The target is the septation regulator SpoVG from Eubacteriales, possibly a single domain of it: MTITDIKIRKLIDEGKVRAVVSVTFDDSLVCHDIRVIAGEQREFIATPSRRTSDGTFIDIVHPINSAFRTFLEESVLKAYHEELDRRSQQQAPGE

The starting binder is an antibody Fv, numbered sequentially along each chain: VH: DVQLQESGPGLVKPSQSLSLTCSVTGYSITGGRSWNWIRQFPGNKLEWMGYIVSKRYIAYNPSLKNRVSITRDTSKNQFFLKLNSVTAEDTARYYCTRLDRALDYWGQGTLVTVSA VL: DIVMTQSQKFMSTSVGDRVSITCKASQNVFAQVAWYQQKPGQSPKLLIYSASNRHTGVPDRFTGSGSGTDFTLTINNMKSEDLADYFCQQYHINSTTFGAGTKLELK

Predicted complex (target, then binder):
Amino acid sequence: MTITDIKIRKLIDEGKVRAVVSVTFDDSLVCHDIRVIAGEQREFIATPSRRTSDGTFIDIVHPINSAFRTFLEESVLKAYHEELDRRSQQQAPGE
Amino acid sequence: DVQLQESGPGLVKPSQSLSLTCSVTGYSITGGRSWNWIRQFPGNKLEWMGYIVSKRYIAYNPSLKNRVSITRDTSKNQFFLKLNSVTAEDTARYYCTRLDRALDYWGQGTLVTVSA
Amino acid sequence: DIVMTQSQKFMSTSVGDRVSITCKASQNVFAQVAWYQQKPGQSPKLLIYSASNRHTGVPDRFTGSGSGTDFTLTINNMKSEDLADYFCQQYHINSTTFGAGTKLELK
Repeated sequence: MTITDIKIRKLIDEGKVRAVVSVTFDDSLVCHDIRVIAGEQREFIATPSRRTSDGTFIDIVHPINSAFRTFLEESVLKAYHEELDRRSQQQAPGE
Repeated sequence: DVQLQESGPGLVKPSQSLSLTCSVTGYSITGGRSWNWIRQFPGNKLEWMGYIVSKRYIAYNPSLKNRVSITRDTSKNQFFLKLNSVTAEDTARYYCTRLDRALDYWGQGTLVTVSA
Repeated sequence: DIVMTQSQKFMSTSVGDRVSITCKASQNVFAQVAWYQQKPGQSPKLLIYSASNRHTGVPDRFTGSGSGTDFTLTINNMKSEDLADYFCQQYHINSTTFGAGTKLELK
């Protein structure tokens, strides 16, 4: 299983959520609503979850091993920074 | 058509710093890709040195992390390699490359010799 | 660190042969493997990405296969222009590594 496309659906300027992302696996399955989160020490991703009737949250789609979790997170974060850089070229000169 | 070209001194003295420039034409270095430095030693071994996406997103080979820095100048469409404290073991052909799924465009490479 | 092992440094072959070059990863890299061809005096050229996808312009006689730890580059109907060094590369995590290469030679 591999990642075949990453789309930054929305960039968010304020708060802890910085992007909403869709990831396509093997040109066959898309996972929507992966989010880039600005943590206190690093950026990370949150996978889709839903609220249950008792008020807790459960993951809808998530990695089940650490190797794939690392791969997914780094792939999404890299794509997020690529999109930030692309957008900065359209608005202002780069670094 | 995308083209990458390395430039810089071909001879560097031990303990000094190696500095190289990659000039990119036909594609903006801010166009949503990562920009890599790869070196090839005598005997053909390839080693990834690091990449830059932006000032805020840079990755280095852990074996080189205290010696290597990668920067860019977006107004010139160039990115740079600096390798500090070189020894003869840093003698290699240095390539700049673009990553798009894999390393799809390579410069011609430049030979850097570290010798007294 | 993920070690990519190409166990054969040299392979003897003939024009028209089917040639298989192997690469083994020291741990699971999923399908995050690329293959490169390098001829003397030239830069490496991308052949295969994501273990099995041909890069644009690569002849269909080149095929890649495998996942996890075991990967193969196959050249069907070997041509004289295919005599070169071949490298595998994992790019699973930010610390990418290459195999030591396999040189194809004429018998």

The site is mostly helical, running from target Ala67 to Gln89, with the amino terminus and nearby strands at its edge. The light chain starts against target Thr2, Ala67, Phe68, Phe71 and Glu74, and the heavy chain covers the more charged stretch from Leu77 onward. Nothing here was measured: all structures and effects on binding are model predictions. Each mutant is built on the best design so far, called the working design, and compared with it.

With heavy-chain arginine 33 to glutamine and light-chain isoleucine 93 to threonine, predicted binding comes out weaker. Arg33 lies near target Arg86, so glutamine should ease a repulsion, while threonine offers less nonpolar surface than Ile93 packs against target Glu74. The mutant cannot be placed reliably, so neither effect can be checked.

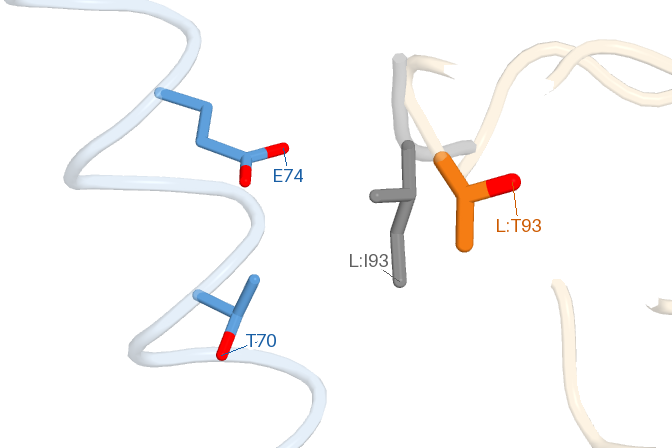
Light-chain isoleucine 93 to threonine, overlaid on the earlier pose near target Thr70 and Glu74, with the old side chain gray, the new orange and the target blue. Throughout, dashed lines are the polar contacts of just the one model drawn; the text follows the consensus of the predictions, so the two can differ.

Versus the working design, heavy-chain arginine 33 to glutamate with heavy-chain arginine 56 to leucine is predicted to bind worse. Glutamate could in principle attract target Arg86, and Arg56 only grazes target His81 and Leu84. These contacts do not explain the loss, and the mutant's position is uncertain.

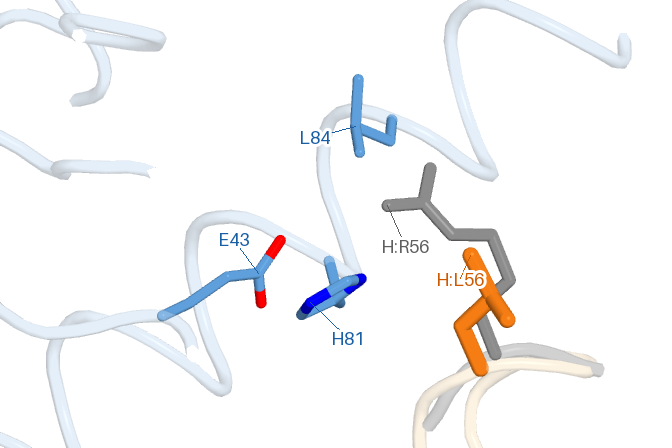
Heavy-chain arginine 56 to leucine, overlaid on the earlier pose near target Glu43, His81 and Leu84.

Given heavy-chain tyrosine 51 to tryptophan, heavy-chain tyrosine 57 to leucine and light-chain isoleucine 93 to phenylalanine, modelled binding drops. Tyr51 and Tyr57 both lie against target Lys78, and Tyr57 also covers Leu77 and His81. Flat rings suit a lysine's long hydrocarbon stem, so reshaping the pair may spoil the fit, as may extra bulk beside target Glu74. No dependable pose emerges.

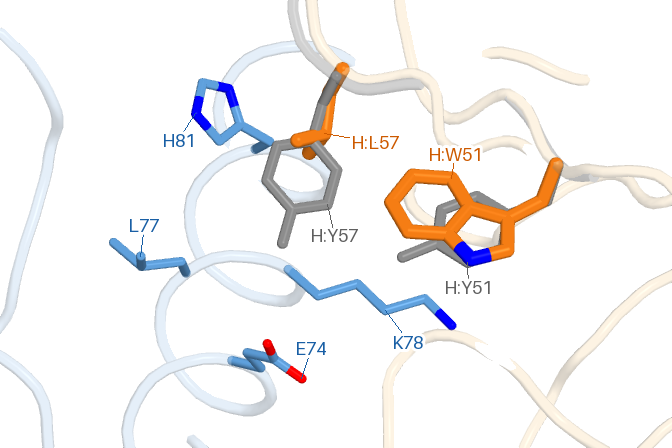
Heavy-chain tyrosine 51 to tryptophan and tyrosine 57 to leucine, overlaid on the earlier pose near target Glu74, Leu77, Lys78 and His81.

The next mutant carries heavy-chain valine 53 to asparagine and light-chain asparagine 94 to tyrosine; predicted binding is diminished. Val53 packs against target His81 and Glu82, whereas Asn94 just brushes Glu74. A polar amide may be a poor replacement for valine, but without a trustworthy pose the tyrosine is equally suspect.

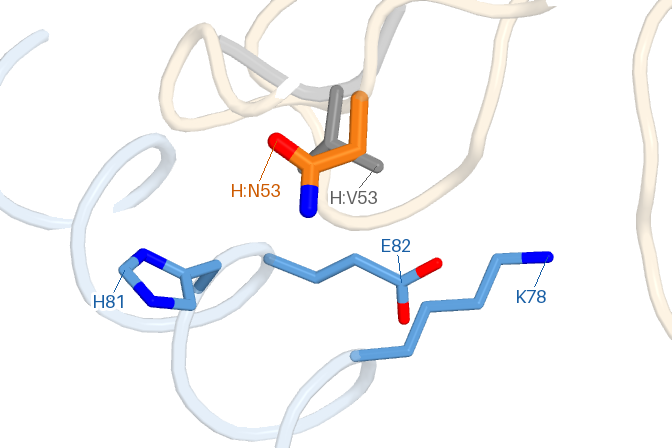
Heavy-chain valine 53 to asparagine, overlaid on the earlier pose near target Lys78, His81 and Glu82.

With heavy-chain tyrosine 57 to leucine and light-chain asparagine 94 to histidine, computed binding comes out weaker. The placement is again uncertain. Leucine probably cannot match the ring's broad cover of target Leu77, Lys78 and His81, although histidine beside target Glu74 may share the blame.

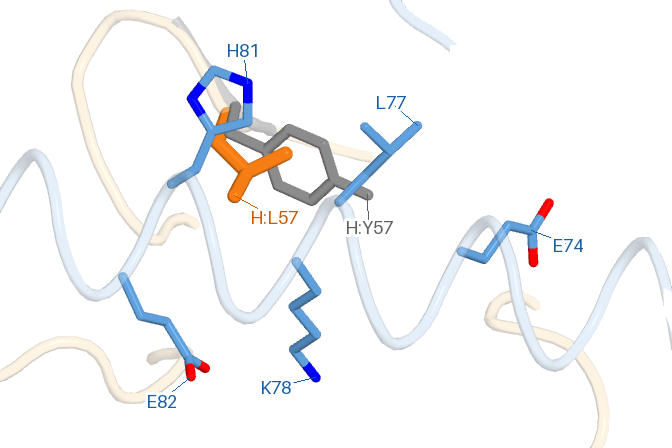
Heavy-chain tyrosine 57 to leucine, overlaid on the earlier pose near target Glu74, Leu77, Lys78, His81 and Glu82.

Versus the working design, heavy-chain leucine 99 to tryptophan with light-chain histidine 92 to tyrosine is expected to bind worse. Leu99 skims target Lys78, and His92 rests on target Phe71. Both replacements are larger and may crowd the interface, though the model finds no firm arrangement to confirm this.

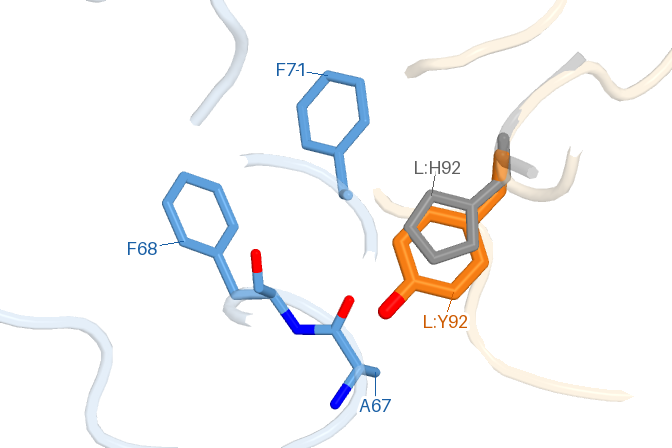
Light-chain histidine 92 to tyrosine, overlaid on the earlier pose near target Ala67, Phe68 and Phe71.

Given heavy-chain serine 54 to glycine, light-chain phenylalanine 30 to tyrosine and light-chain histidine 92 to leucine, predicted binding rises. Leu92 keeps the contact with target Phe71, and its nonpolar side chain plausibly suits that ring better. Tyr30 stays on target Phe68 but trades Ala67 for Met1, while Gly54 gives up most of serine's contact with target Asp85. Light-chain Asn94 now packs on target Glu74 and bonds to it through its own backbone, although heavy-chain Ser34 loses its hydrogen bond to target Lys78. No single substitution can be credited, and all three enter the working design.

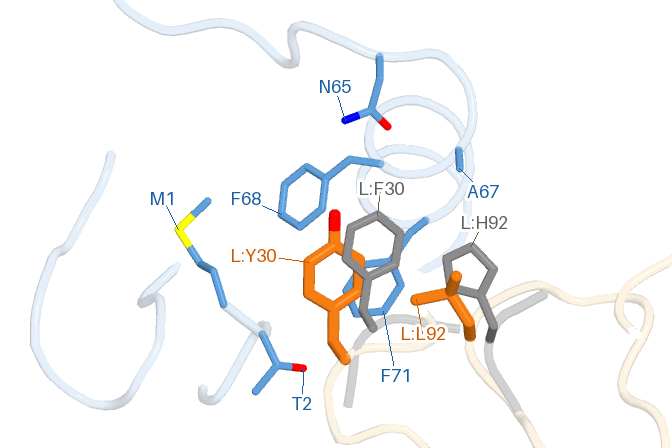
Light-chain phenylalanine 30 to tyrosine and histidine 92 to leucine, with target Met1, Thr2, Asn65, Ala67, Phe68 and Phe71.

Another mutant pairs heavy-chain tyrosine 51 to aspartate with heavy-chain glycine 54 to alanine; predicted binding is greatly diminished. Aspartate might seem a natural partner for target Lys78, but it is short and removes the ring packed against that lysine. Alanine also adds a methyl group near target Asp85. With no settled pose, the cause stays open.

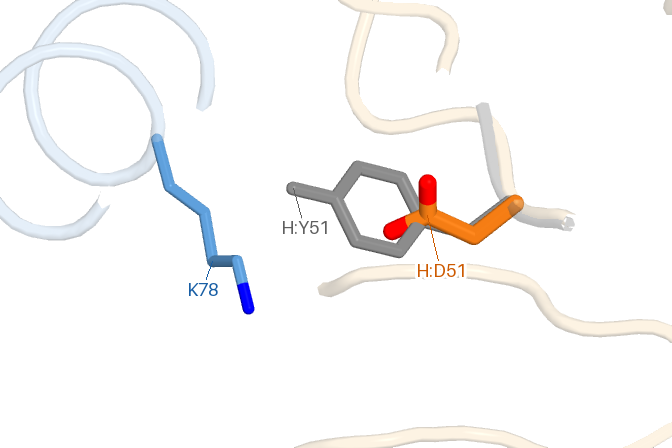
Heavy-chain tyrosine 51 to aspartate, overlaid on the earlier pose near target Lys78.

With heavy-chain valine 53 to histidine alone, modelled binding comes out far weaker. Here the cause is isolated, even though the mutant cannot be positioned with confidence. Valine sits against target His81 and Glu82, in a space that apparently favors a compact nonpolar group over a larger, polar ring.

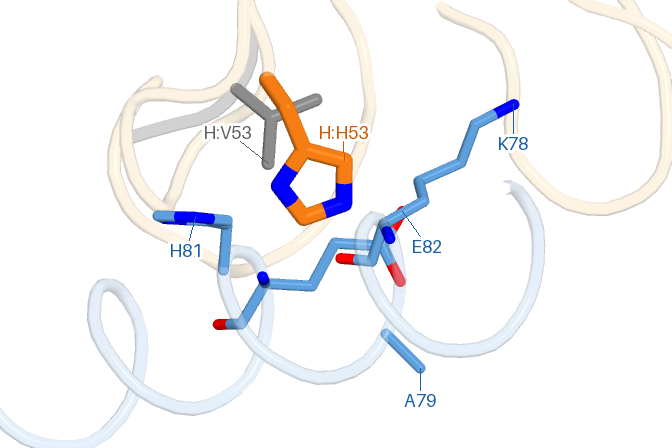
Heavy-chain valine 53 to histidine, overlaid on the earlier pose near target Lys78, Ala79, His81 and Glu82.

Versus the working design, heavy-chain aspartate 100 to arginine with light-chain isoleucine 93 to asparagine is predicted to bind better. Ile93, by now packed on target Thr70, gives way to an amide that lies against Glu74 and Ser75 and hydrogen-bonds to Ser75 and the Phe71 backbone. Light-chain Tyr30 shifts from target Met1 to Phe71. Neither residue at position 100 makes a lasting contact, so the asparagine is the likelier explanation, though the charge reversal could act at a distance. Both are kept.

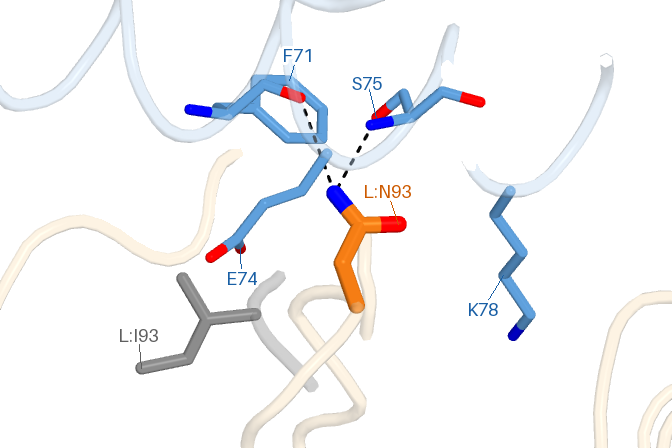
Light-chain isoleucine 93 to asparagine, with the old binder overlaid on the new pose near target Phe71, Glu74, Ser75 and Lys78.

Given heavy-chain valine 53 to isoleucine and light-chain asparagine 93 to serine, computed binding drops. Isoleucine touches the same target residues as valine: Lys78, His81 and Glu82. Serine, however, loses the hydrogen bonds to target Ser75 and Phe71 and hardly reaches Glu74. It is probably too short, although a cost from isoleucine's bulk cannot be excluded.

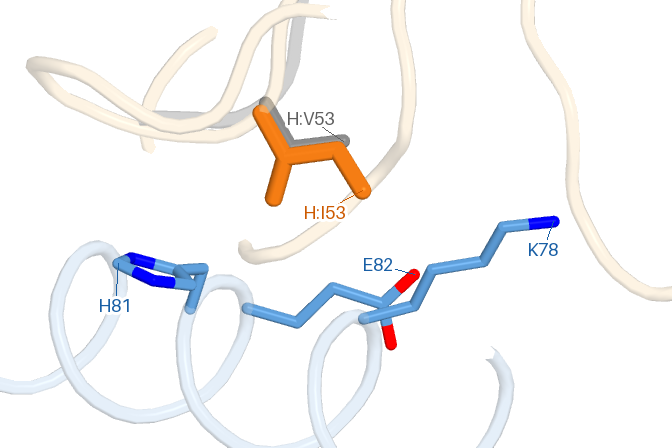
Heavy-chain valine 53 to isoleucine, with target Lys78, His81 and Glu82.

The next mutant combines heavy-chain threonine 30 to serine and heavy-chain serine 34 to glutamate; predicted binding is sharply diminished. Thr30 packs on target Asp85 and hydrogen-bonds to Gln89, and serine lacks its methyl group. Ser34 lies near both target Lys78 and Glu82, so a glutamate there may meet repulsion as well as attraction. The pose is too uncertain to separate these effects.

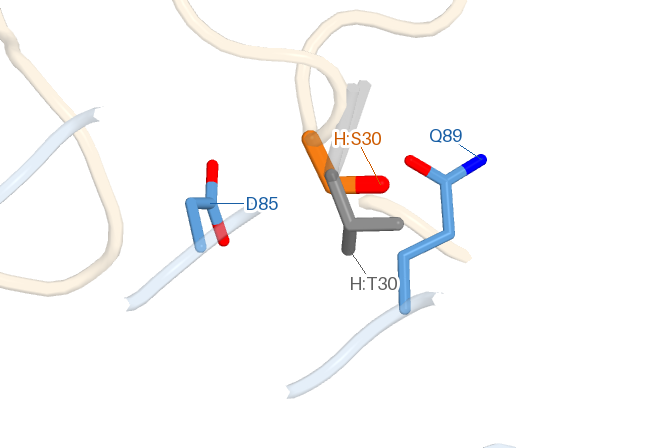
Heavy-chain threonine 30 to serine, with target Asp85 and Gln89.

With light-chain threonine 96 to glutamine, predicted binding comes out stronger. Neither side chain holds a steady contact with the target, so the contacts do not explain the gain. An indirect effect on the loop is possible. Gln96 joins the working design.

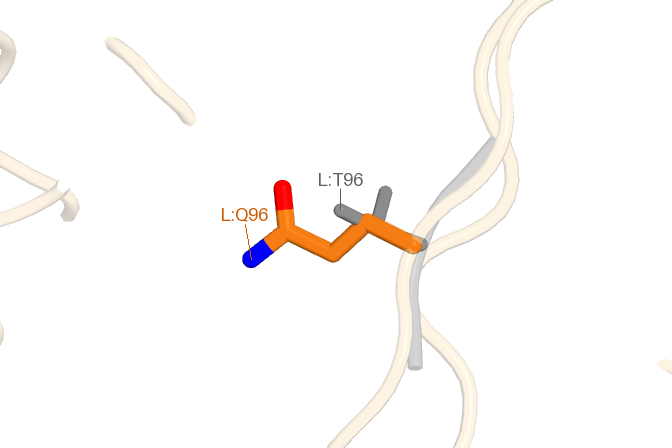
Light-chain threonine 96 to glutamine, with no target residue close enough to be drawn.

Versus the working design, heavy-chain leucine 99 to serine with light-chain tyrosine 91 to histidine is expected to bind better. Neither new residue touches the target consistently, but their neighbors change. The backbone of heavy-chain Arg100 hydrogen-bonds to target Lys78, while light-chain Gln32 and Asn93 bond to target Thr2 and Ser75, respectively. Light-chain Asn94 loses its backbone bond to target Glu74. Smaller side chains may let the loops settle, and both are carried forward.

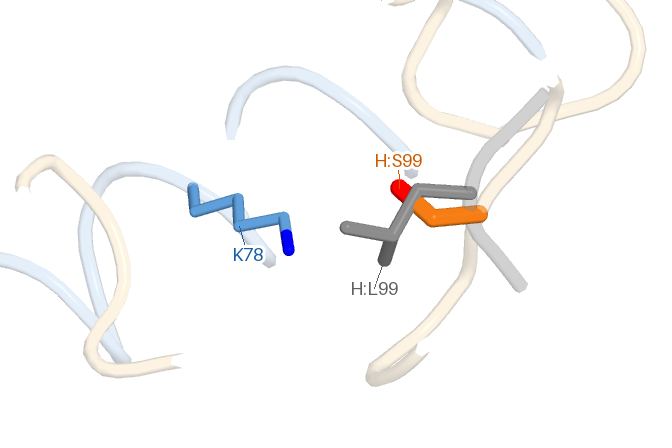
Heavy-chain leucine 99 to serine, with target Lys78.

Given heavy-chain tyrosine 51 to valine, heavy-chain tyrosine 57 to lysine and light-chain tyrosine 30 to tryptophan, modelled binding drops steeply. Both rings around target Lys78 disappear, a like charge arrives beside it, and a larger ring must fit against target Phe68 and Phe71. Any of these could explain the loss, and no reliable pose is found.

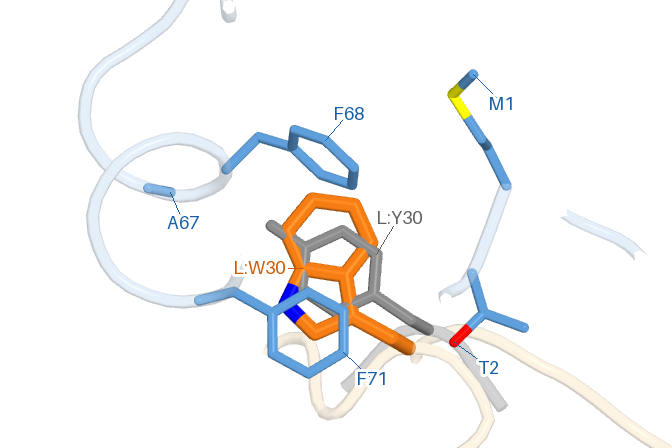
Light-chain tyrosine 30 to tryptophan, with target Met1, Thr2, Ala67, Phe68 and Phe71.

Another mutant carries only light-chain tyrosine 30 to phenylalanine; predicted binding is roughly preserved. The hydrogen bond to the target Phe68 backbone goes, but the ring still packs on Phe68 and Phe71 and adds Ala67. The ring therefore seems to matter more than its hydroxyl. The working design retains tyrosine.

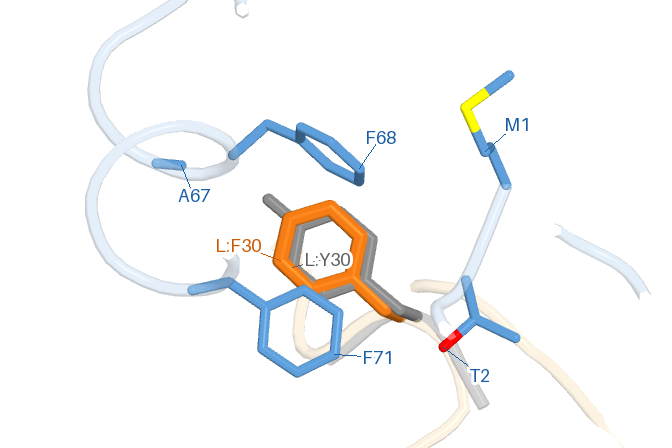
Light-chain tyrosine 30 to phenylalanine, with target Met1, Thr2, Ala67, Phe68 and Phe71.

The best design overall carries heavy-chain Gly54, Ser99 and Arg100 and light-chain Tyr30, His91, Leu92, Asn93 and Gln96. It is predicted to bind far better than the start, with a confidently modelled interface: VH: DVQLQESGPGLVKPSQSLSLTCSVTGYSITGGRSWNWIRQFPGNKLEWMGYIVGKRYIAYNPSLKNRVSITRDTSKNQFFLKLNSVTAEDTARYYCTRSRRALDYWGQGTLVTVSA VL: DIVMTQSQKFMSTSVGDRVSITCKASQNVYAQVAWYQQKPGQSPKLLIYSASNRHTGVPDRFTGSGSGTDFTLTINNMKSEDLADYFCQQHLNNSQTFGAGTKLELK

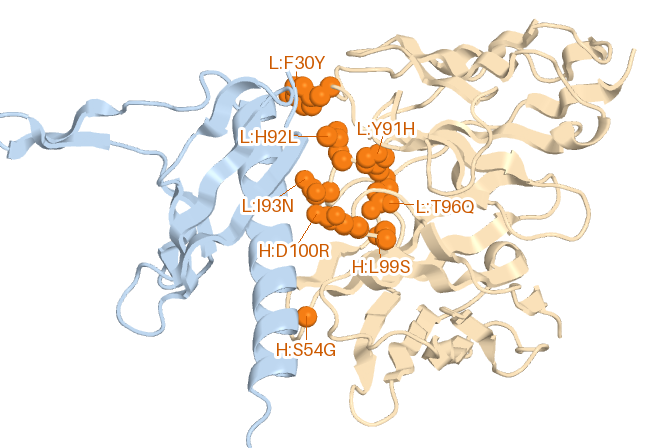
The final complex, with the target pale blue, the binder pale orange and the side chains that differ from the start as orange spheres.

Against target Phe68 and Phe71, the predictions favor nonpolar packing: tyrosine or phenylalanine at light-chain 30, with leucine at light-chain 92. Target Glu74 and Ser75 suit amides that can both pack and hydrogen-bond, as light-chain Asn93 and Asn94 do. Target Leu77 through Glu82 is best met by heavy-chain Tyr51 and Tyr57 together with the compact Val53. At the edges, heavy-chain Arg56 and Arg72 form salt bridges with target Glu43 and Asp85, and light-chain Gln32 bonds to target Thr2. Away from direct contact, the predictions favor light-chain Gln96 and, as a pair, heavy-chain Ser99 and light-chain His91.

They most clearly disfavor histidine at heavy-chain 53. They also argue against replacing either heavy-chain tyrosine around target Lys78, shortening light-chain Asn93, or adding acidic residues merely because a positive target residue is near, although each of those changes is tested only alongside others.